# Mutating a minibinder against a Geodermatophilaceae phosphodiesterase

Target phosphodiesterase: MLVDGVLERGTGHAPFGVPWLDEPARDDVVVRISRSAGLPAPLPDVFGLAVRIPDGPVDLLLWATPIGPVVRFVPVPRRDAATAYTSIMGYRSDAGTLRLAALPDDGSARRFTMAAARGQGPWRPFGRLVLGAAREPVDPGVRFDAVGNPPHGLVPDGPLARFRARAYAAARRGRAAS

Starting binder: DELDVLKRLLKELISIIYASAKLHGNKELYDEAKEIYDKYEEKKSKGITISEVIDYLLELGSLLFFYHYEHGYDDYN

Backbone model:
């Protein structure tokens, strides 16, 4: 499902020391909410939240996870999209290794506090994402690329980033044994 | 206690992946997921740490996200 959204960032928080997180901005964005395993409702699935900021571009790929210190690295099945999402993937930065999150406001599936955390530390708000109406669909062939289109000052890193880079290259050549 | 929670999450995740593989006829996804799960079960039988369970969860999650990203398991209508 593709919808319009607005992402505001860089206001009302102590600085992270990362340009993209600290820089005041308001962007119109394209957002996709998806079921990662393609299982039909009402079966549980690992929900995905993808955000494309056209200027850049910048792509964020977040998945349903718990938000606690240890479990935030773990994709988790949910029954609906009104859940917390995290990048799982780490980003190197001048403020250390960070992960990004969309934390639902009051159980909303439409309004999120955007936050970042170092390791198992506290989620610190840096912005807000508000989803709007369905809009002109992004071409079915358009793909979000969080490794190729990261935020300024955040460098995808760690096992997940390396795995995805290898898998992406292999998939572009097609699956040999399929 | 945290370890038990993570083990349960891993069982839930592998079940989701197996269900997806069966629904979409994706033998490669099933085989790759099973390979990871079998290694996890072997390590678990010898004593497994919280960090190691998280690593296996990340491997399974990465596999699911790879197939989602490449095969468009975006939405059920």
């Amino acid at each position: 499902m593709l919808v319009d959204g607005v992402l505001e960032r860089g206001t009302g928080h102590a600085p992270f020391g990362v340009p993209w997180l600290d820089e005041p901005a308001r962007d119109d964005v394209v957002v996709r909410i998806s079921r990662s395993a393609g299982l039909p409702a009402p079966l549980p699935d690992v929900f995905g939240l993808a955000v494309r900021i056209p200027d850049g571009p910048v792509d964020l790929l977040l998945w349903a996870t718990p938000i606690g210190p240890v479990v935030r690295f773990v994709p988790v099945p949910r029954r609906d999209a009104a859940t917390a999402y995290t990048s799982i993937m780490g980003y190197r930065s001048d403020a250390g290794t960070l992960r990004l999150a969309a934390l639902p406001d009051d159980g909303s599936a439409r309004r999120f506090t955007m936050a970042a955390a170092r390791g198992q530390g506290p989620w610190r708000p840096f912005g807000r994402l508000v989803l709007g109406a369905a809009r002109e669909p992004v071409d079915p062939g358009v793909r979000f690329d969080a490794v190729g289109n990261p935020p300024h000052g955040l460098v995808p890193d760690g096992p997940l980033a390396r795995f995805r880079a290898r898998a992406y290259a292999a998939a572009r050549r097609g699956r040999a044994a399929s | 206690d945290e370890l038990d929670v993570l083990k349960r999450l891993l069982k839930e995740l592998i079940s989701i992946i197996y269900a997806s593989a069966k629904l979409h006829g994706n033998k490669e996804l099933y085989d790759e997921a099973k390979e990871i799960y079998d290694k996890y079960e072997e390590k678990k039988s010898k004593g497994i740490t919280i960090s190691e369970v998280i690593d296996y969860l990340l491997e399974l999650g990465s596999l699911l996200f790879f197939y989602h990203y490449e095969h468009g398991y975006d939405d059920y209508n």

All structures and effects on binding are computed predictions, and none has been checked by experiment.

## Tyr76Phe

Q: What does Tyr76Phe do in the starting binder's terminal loop?

A: It is expected to make little difference, and the starting design remains the incumbent. Tyr76 has no steady contact, while phenylalanine rests against target Ser34, apparently to little benefit.

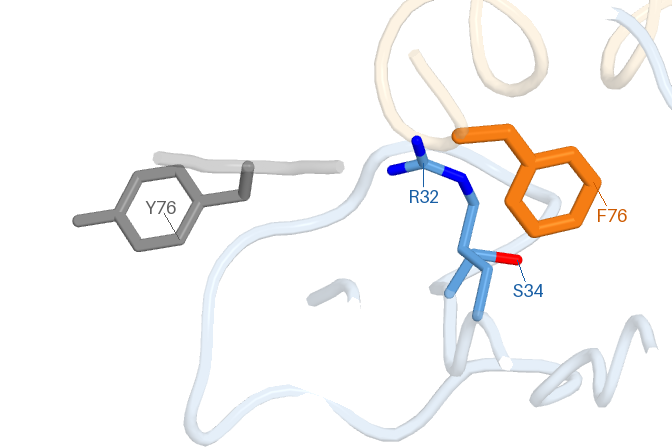
Tyr76Phe near target Arg32 and Ser34, with the old binder overlaid on the new pose, the old side chain gray, the new one orange and target residues blue. Only one of the repeated predictions is pictured each time, with dashes for its possible hydrogen bonds; the text goes by what most predictions agree on, which may be fewer bonds.

## Leu58Gln

Q: How does Leu58Gln, in helix 3, fare?

A: This mutation is expected to help, and the variant becomes the incumbent. Leucine only grazes target Phe73 and Ile88. Glutamine packs against Ile88 and hydrogen-bonds to the Phe73 backbone, so its amide probably supplies an anchor that leucine cannot. The binder shifts, and its Tyr69 leaves target Tyr168.

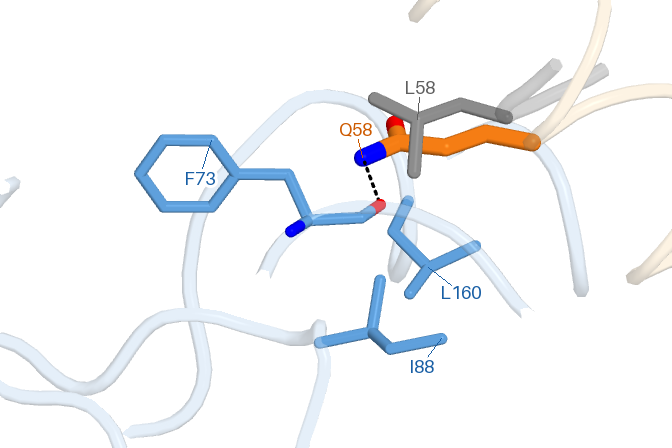
Leu58Gln with target Phe73, Ile88 and Leu160.

## Leu57Arg/Glu70Val

Q: What follows from Leu57Arg/Glu70Val, both in helix 3?

A: The pair is expected to hurt, though with some doubt, so the incumbent stays. Arg57 keeps leucine's contact with target Val74 and adds packing and a backbone hydrogen bond at Pro75. Val70 brushes target Leu61, Arg143 and Phe144, where glutamate had no steady partner. The pose shifts and other contacts form, but these gains do not explain the outcome.

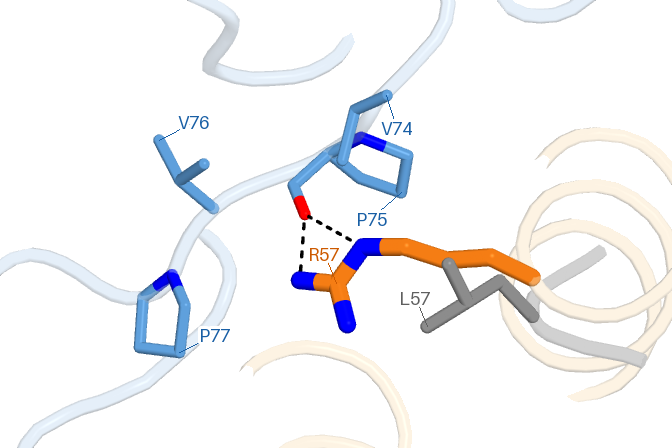
Leu57Arg with target Val74, Pro75, Val76 and Pro77.

## Phe65Ile

Q: What is the effect of Phe65Ile in helix 3?

A: Isoleucine is expected to hurt and is not kept. Phenylalanine spans target Ser36, Val46 and Trp63, whereas isoleucine reaches only Trp63, suggesting that this pocket needs the broad ring. As the binder shifts, its His68 gains a hydrogen bond to the target's Ser36 backbone, but its Ile54 loses target Val74.

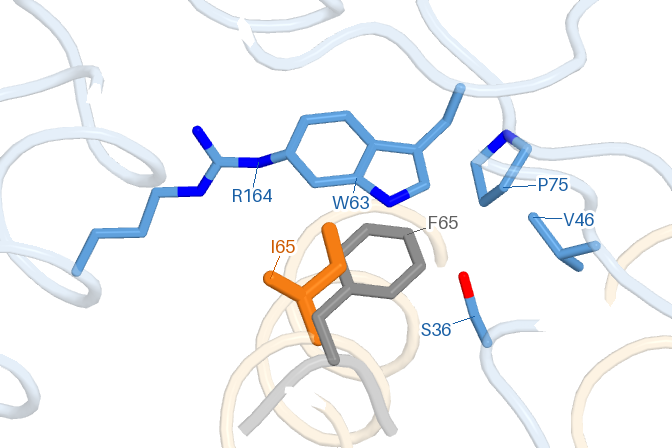
Phe65Ile with target Ser36, Val46, Trp63, Pro75 and Arg164.

## Phe66Tyr/Tyr69Glu

Q: How does helix 3 respond to Phe66Tyr/Tyr69Glu?

A: Together they are expected to help, giving a new incumbent. Tyr66 settles against target Ala167 and Ala171, which phenylalanine only skimmed. Glu69 replaces an unengaged tyrosine and forms a salt bridge with target Arg32. The pose also shifts, bringing binder Leu23 onto target Leu39. Closer packing and charge pairing are both plausible causes, and this variant cannot separate them.

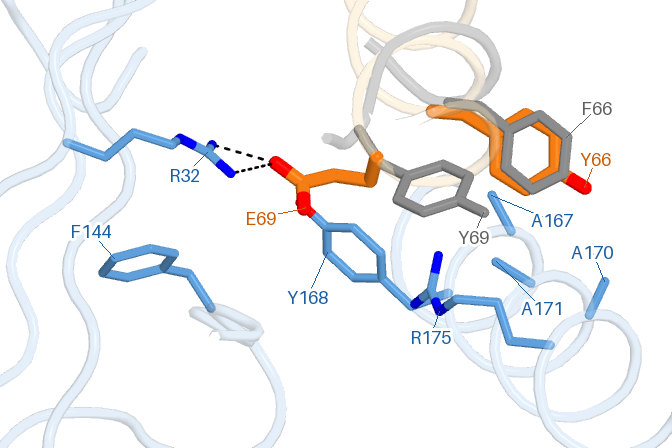
Phe66Tyr/Tyr69Glu with target Arg32, Phe144, Ala167, Tyr168, Ala171 and Arg175.

## Leu13Lys/Tyr76Asn

Q: What happens with Leu13Lys/Tyr76Asn, in helix 1 and the terminal loop?

A: The combination is expected to hurt badly and is dropped. In the incumbent, Leu13 lightly touches target Val46 and Pro75, and Tyr76 grazes target Met1, Arg35 and Leu39. The variant yields no reliable bound arrangement to inspect. A charge beside that nonpolar patch could be costly, but neither mutation is isolated.

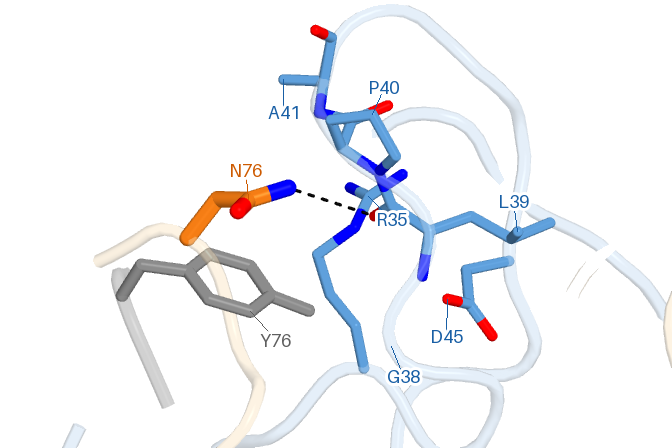
Tyr76Asn with target Arg35, Gly38, Leu39, Pro40 and Asp45.

## Glu70Gln

Q: Does Glu70Gln, in helix 3, change anything?

A: No real change is expected, and the incumbent stands. Glutamate only just reaches target Arg175 and glutamine has no steady partner, so there seems little to lose. Elsewhere, binder Phe65 picks up target Ile88.

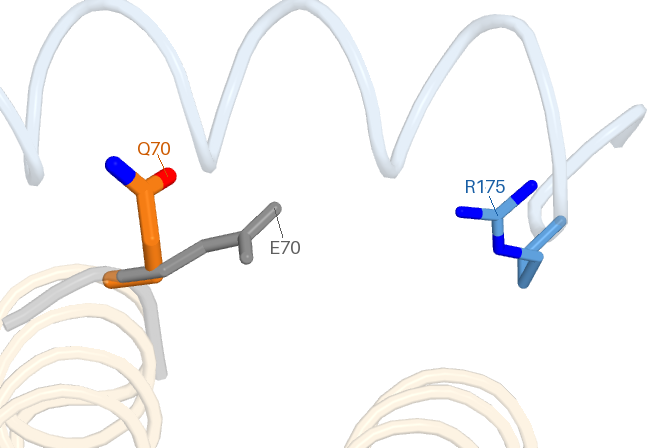
Glu70Gln with target Arg175.

## Tyr76Arg

Q: What comes of Tyr76Arg in the terminal loop?

A: Its expected effect is neutral, and it is not adopted. Arginine gives up tyrosine's faint contacts with target Met1, Arg35 and Leu39 and finds no lasting replacement. Together with Tyr76Phe, this suggests a tolerant position.

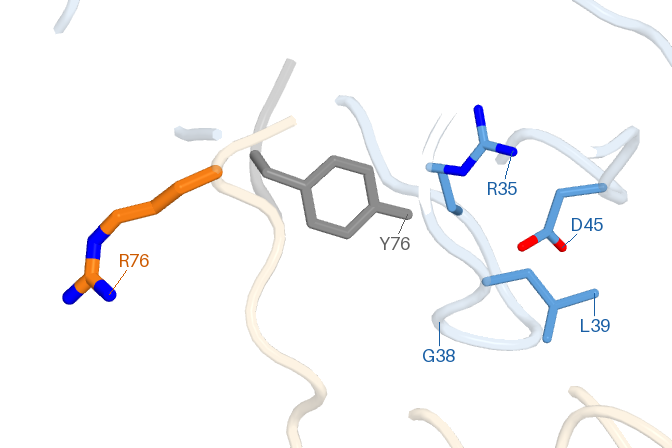
Tyr76Arg with target Arg35, Gly38, Leu39 and Asp45.

## Leu57Asn

Q: How does Leu57Asn, in helix 3, compare with the incumbent?

A: Asparagine is expected to help, and this variant takes over. Both side chains lie against target Val74, so the local contact does not explain the gain. Elsewhere, binder Leu6, Leu13 and Ile54 now pack against target Val71, Pro75 and Phe73, respectively. A compact residue may let these neighbors settle, which would also fit the probable setback with the long Arg57.

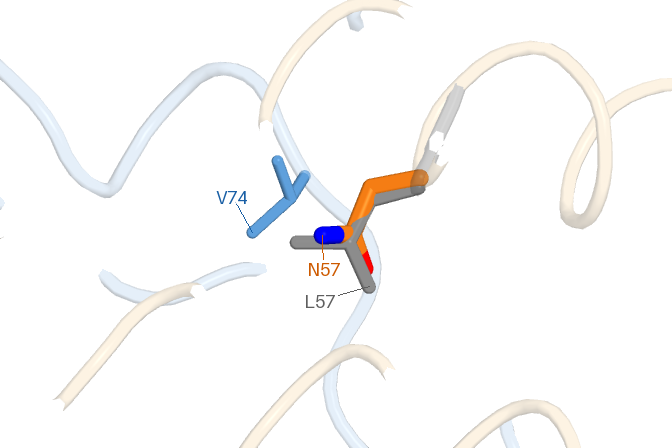
Leu57Asn with target Val74.

## Glu70Gln with Asn57 present

Q: What does Glu70Gln do in helix 3 of the new incumbent?

A: Again it is expected to leave binding much the same, and glutamate stays. This time Glu70 has a salt bridge with target Arg175, which glutamine trades for a glancing contact with Ala171. The bridge apparently adds little, perhaps because water competes for both charges.

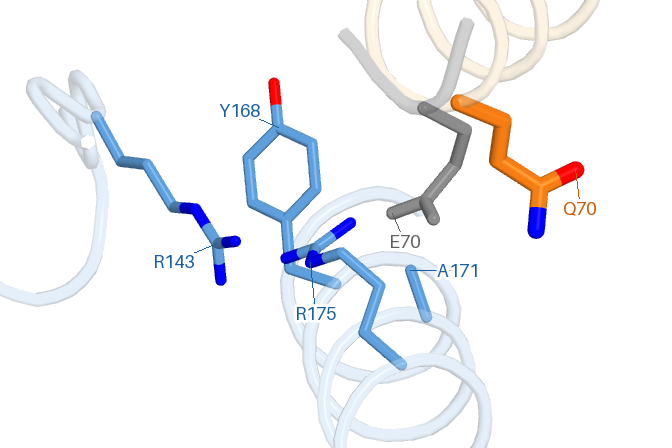
Glu70Gln with target Arg143, Tyr168, Ala171 and Arg175.

## Ile16Val/His68Ser

Q: What is the result of Ile16Val/His68Ser, in helices 1 and 3?

A: The pair is expected neither to help nor to hurt, leaving the incumbent in place. The shorter Val16 keeps target Pro77 but loses Leu39 and Pro44. Ser68 retains histidine's contact with target Ser36 and adds a hydrogen bond to its backbone. Loss and gain may cancel, or both may be minor.

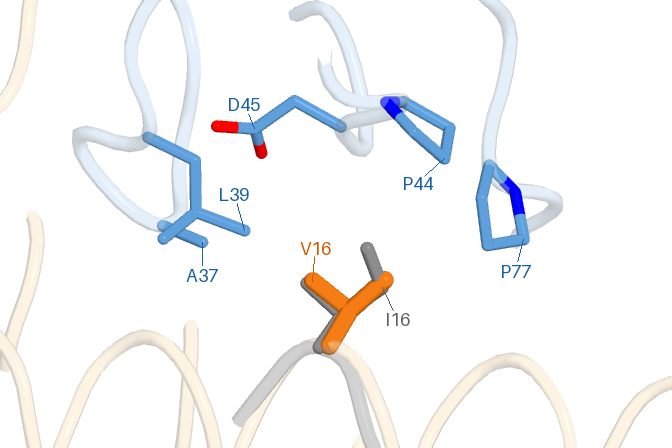
Ile16Val with target Ala37, Leu39, Pro44, Asp45 and Pro77.

## Tyr66His

Q: Where does Tyr66His, in helix 3, leave the design?

A: Predicted binding stays about level, and tyrosine is retained. Tyr66 packs against target Tyr168 and Ala171, while the smaller histidine merely brushes Ala171. That packing seems dispensable, hinting that Glu69 mattered more in the earlier pair, though this is unproven.

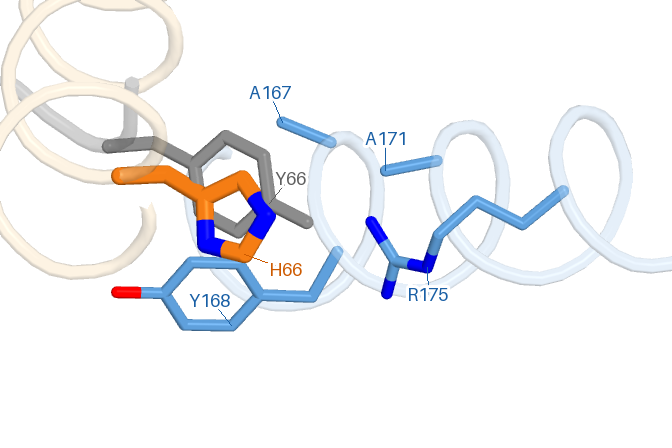
Tyr66His with target Ala167, Tyr168, Ala171 and Arg175.

## Glu2Arg/Leu13Tyr

Q: How does Glu2Arg/Leu13Tyr play out in helix 1?

A: A large loss is predicted: the pair is expected to hurt and is discarded. Arg2 touches target Val70 as glutamate did, and Tyr13 adds target Val46 to leucine's Pro75 contact. Despite some gains elsewhere, binder Glu12, Leu64 and Phe65 lose target Pro77, Val46 and Ser36, respectively. The bulky ring may crowd its neighbors, although Arg2 cannot be excluded as a cause.

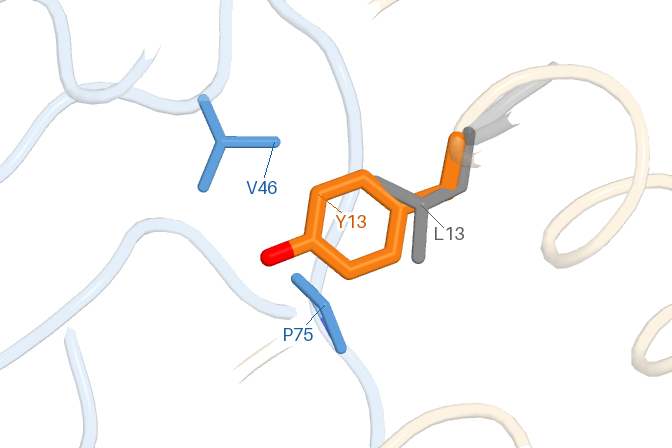
Leu13Tyr with target Val46 and Pro75.

## Glu70Leu/Asp75Ala

Q: What does Glu70Leu/Asp75Ala do in helix 3 and the terminal loop?

A: Little change is expected, so the incumbent holds. Leu70 swaps the salt bridge to target Arg175 for light contact with Ala170 and Ala171, and Ala75 loses aspartate's marginal contact with target Arg35. Neither acid appears essential.

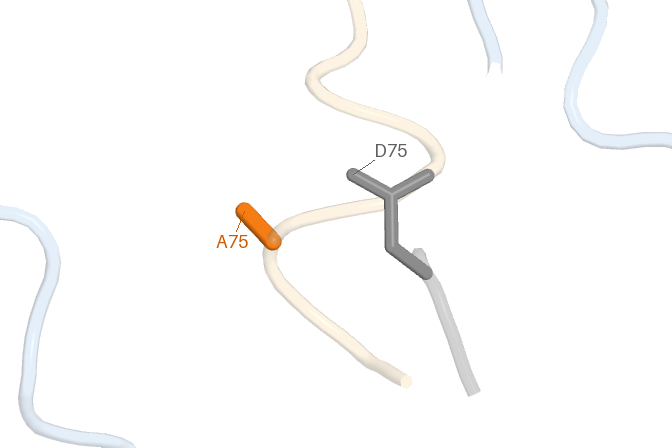
Asp75Ala, with the old binder overlaid on the new pose and no target residue near enough to draw.

## Glu12Leu

Q: What about Glu12Leu in helix 1?

A: The swap is expected to be neutral and is not carried forward. Both residues lean on target Pro77, so glutamate's methylene groups may already supply the nonpolar surface that proline needs.

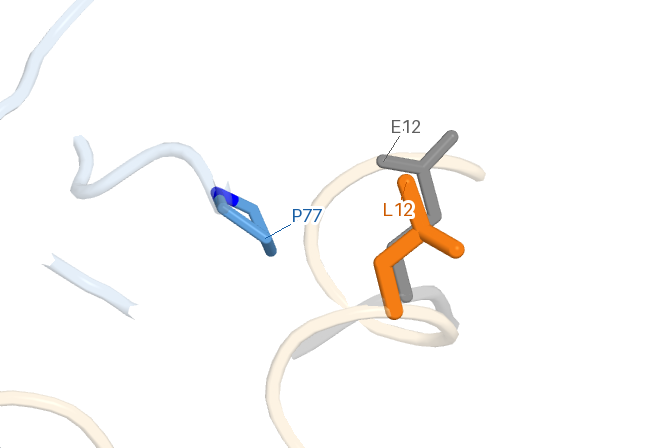
Glu12Leu with target Pro77.

## Gln58Glu

Q: How does Gln58Glu, in helix 3, turn out?

A: Glutamate is expected to hurt, and Gln58 stays. Glu58 still packs against target Ile88 and adds Pro159, but the hydrogen bond to the Phe73 backbone disappears. Like the original leucine, a carboxylate cannot donate to a backbone carbonyl, which likely explains why glutamine outdoes both. Binder Glu32 gains a salt bridge with target Arg166, but binder Leu6 slips from target Val71 and Val74 to Val70, and binder Ile16 loses target Pro44.

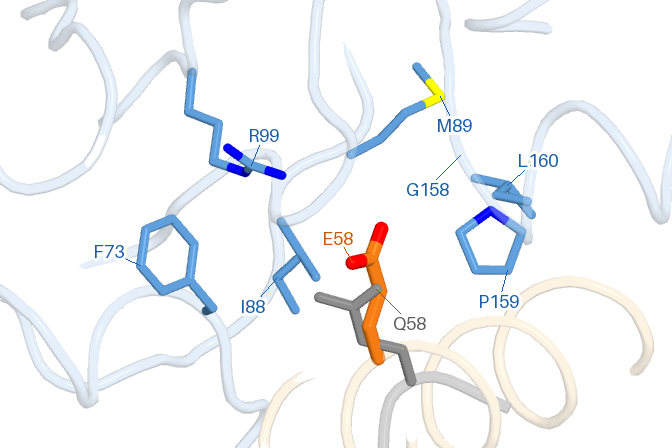
Gln58Glu with target Phe73, Ile88, Pro159 and Leu160.

## What this target wants from a binder

The best design carries Leu57Asn/Leu58Gln/Phe66Tyr/Tyr69Glu. It is predicted to bind far better than the start, with a confidently modeled interface.

Final binder: DELDVLKRLLKELISIIYASAKLHGNKELYDEAKEIYDKYEEKKSKGITISEVIDYNQELGSLLFYYHEEHGYDDYN

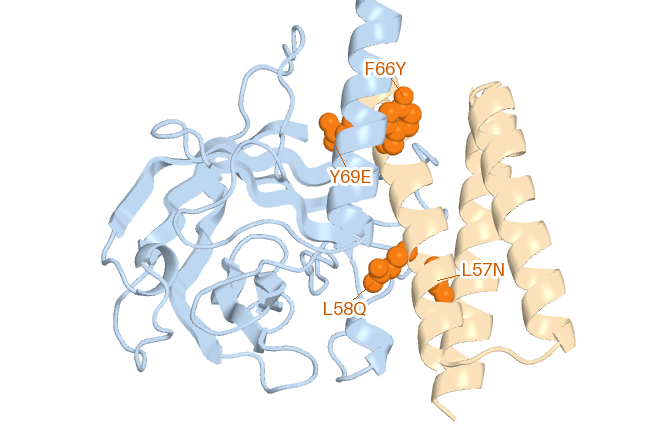
The final complex, with the target pale blue, the binder pale orange and the side chains that differ from the start as orange spheres.

The predictions favor a largely nonpolar interface with well-placed polar anchors. In binder helix 3, they favor a broad ring at position 65 against target Val46, Trp63, Pro75 and Ile88, an amide donor at 58 for the target's Phe73 backbone, and compact asparagine at 57 beside target Val74. Glu69, facing target Arg32, is favored together with Tyr66, though histidine serves about as well at 66.

In binder helix 1, Leu6, Leu9, Leu13, Ile16 and Leu23 cover the target's Val71 to Pro77 stretch and Leu39, while Ser20 and His24 hydrogen-bond to the backbone of target Ala37 and Gly38. Most of these were never varied, so their importance is inferred from the structure.

The predictions disfavor shrinking binder Phe65 to isoleucine or putting an acid at 58. Charge or bulk at 13 is suspect, as is arginine at 57, though each appears only in a double mutant. Binder positions 12, 70, 75 and 76 look comparatively tolerant, and an extra contact or salt bridge does not by itself promise stronger predicted binding.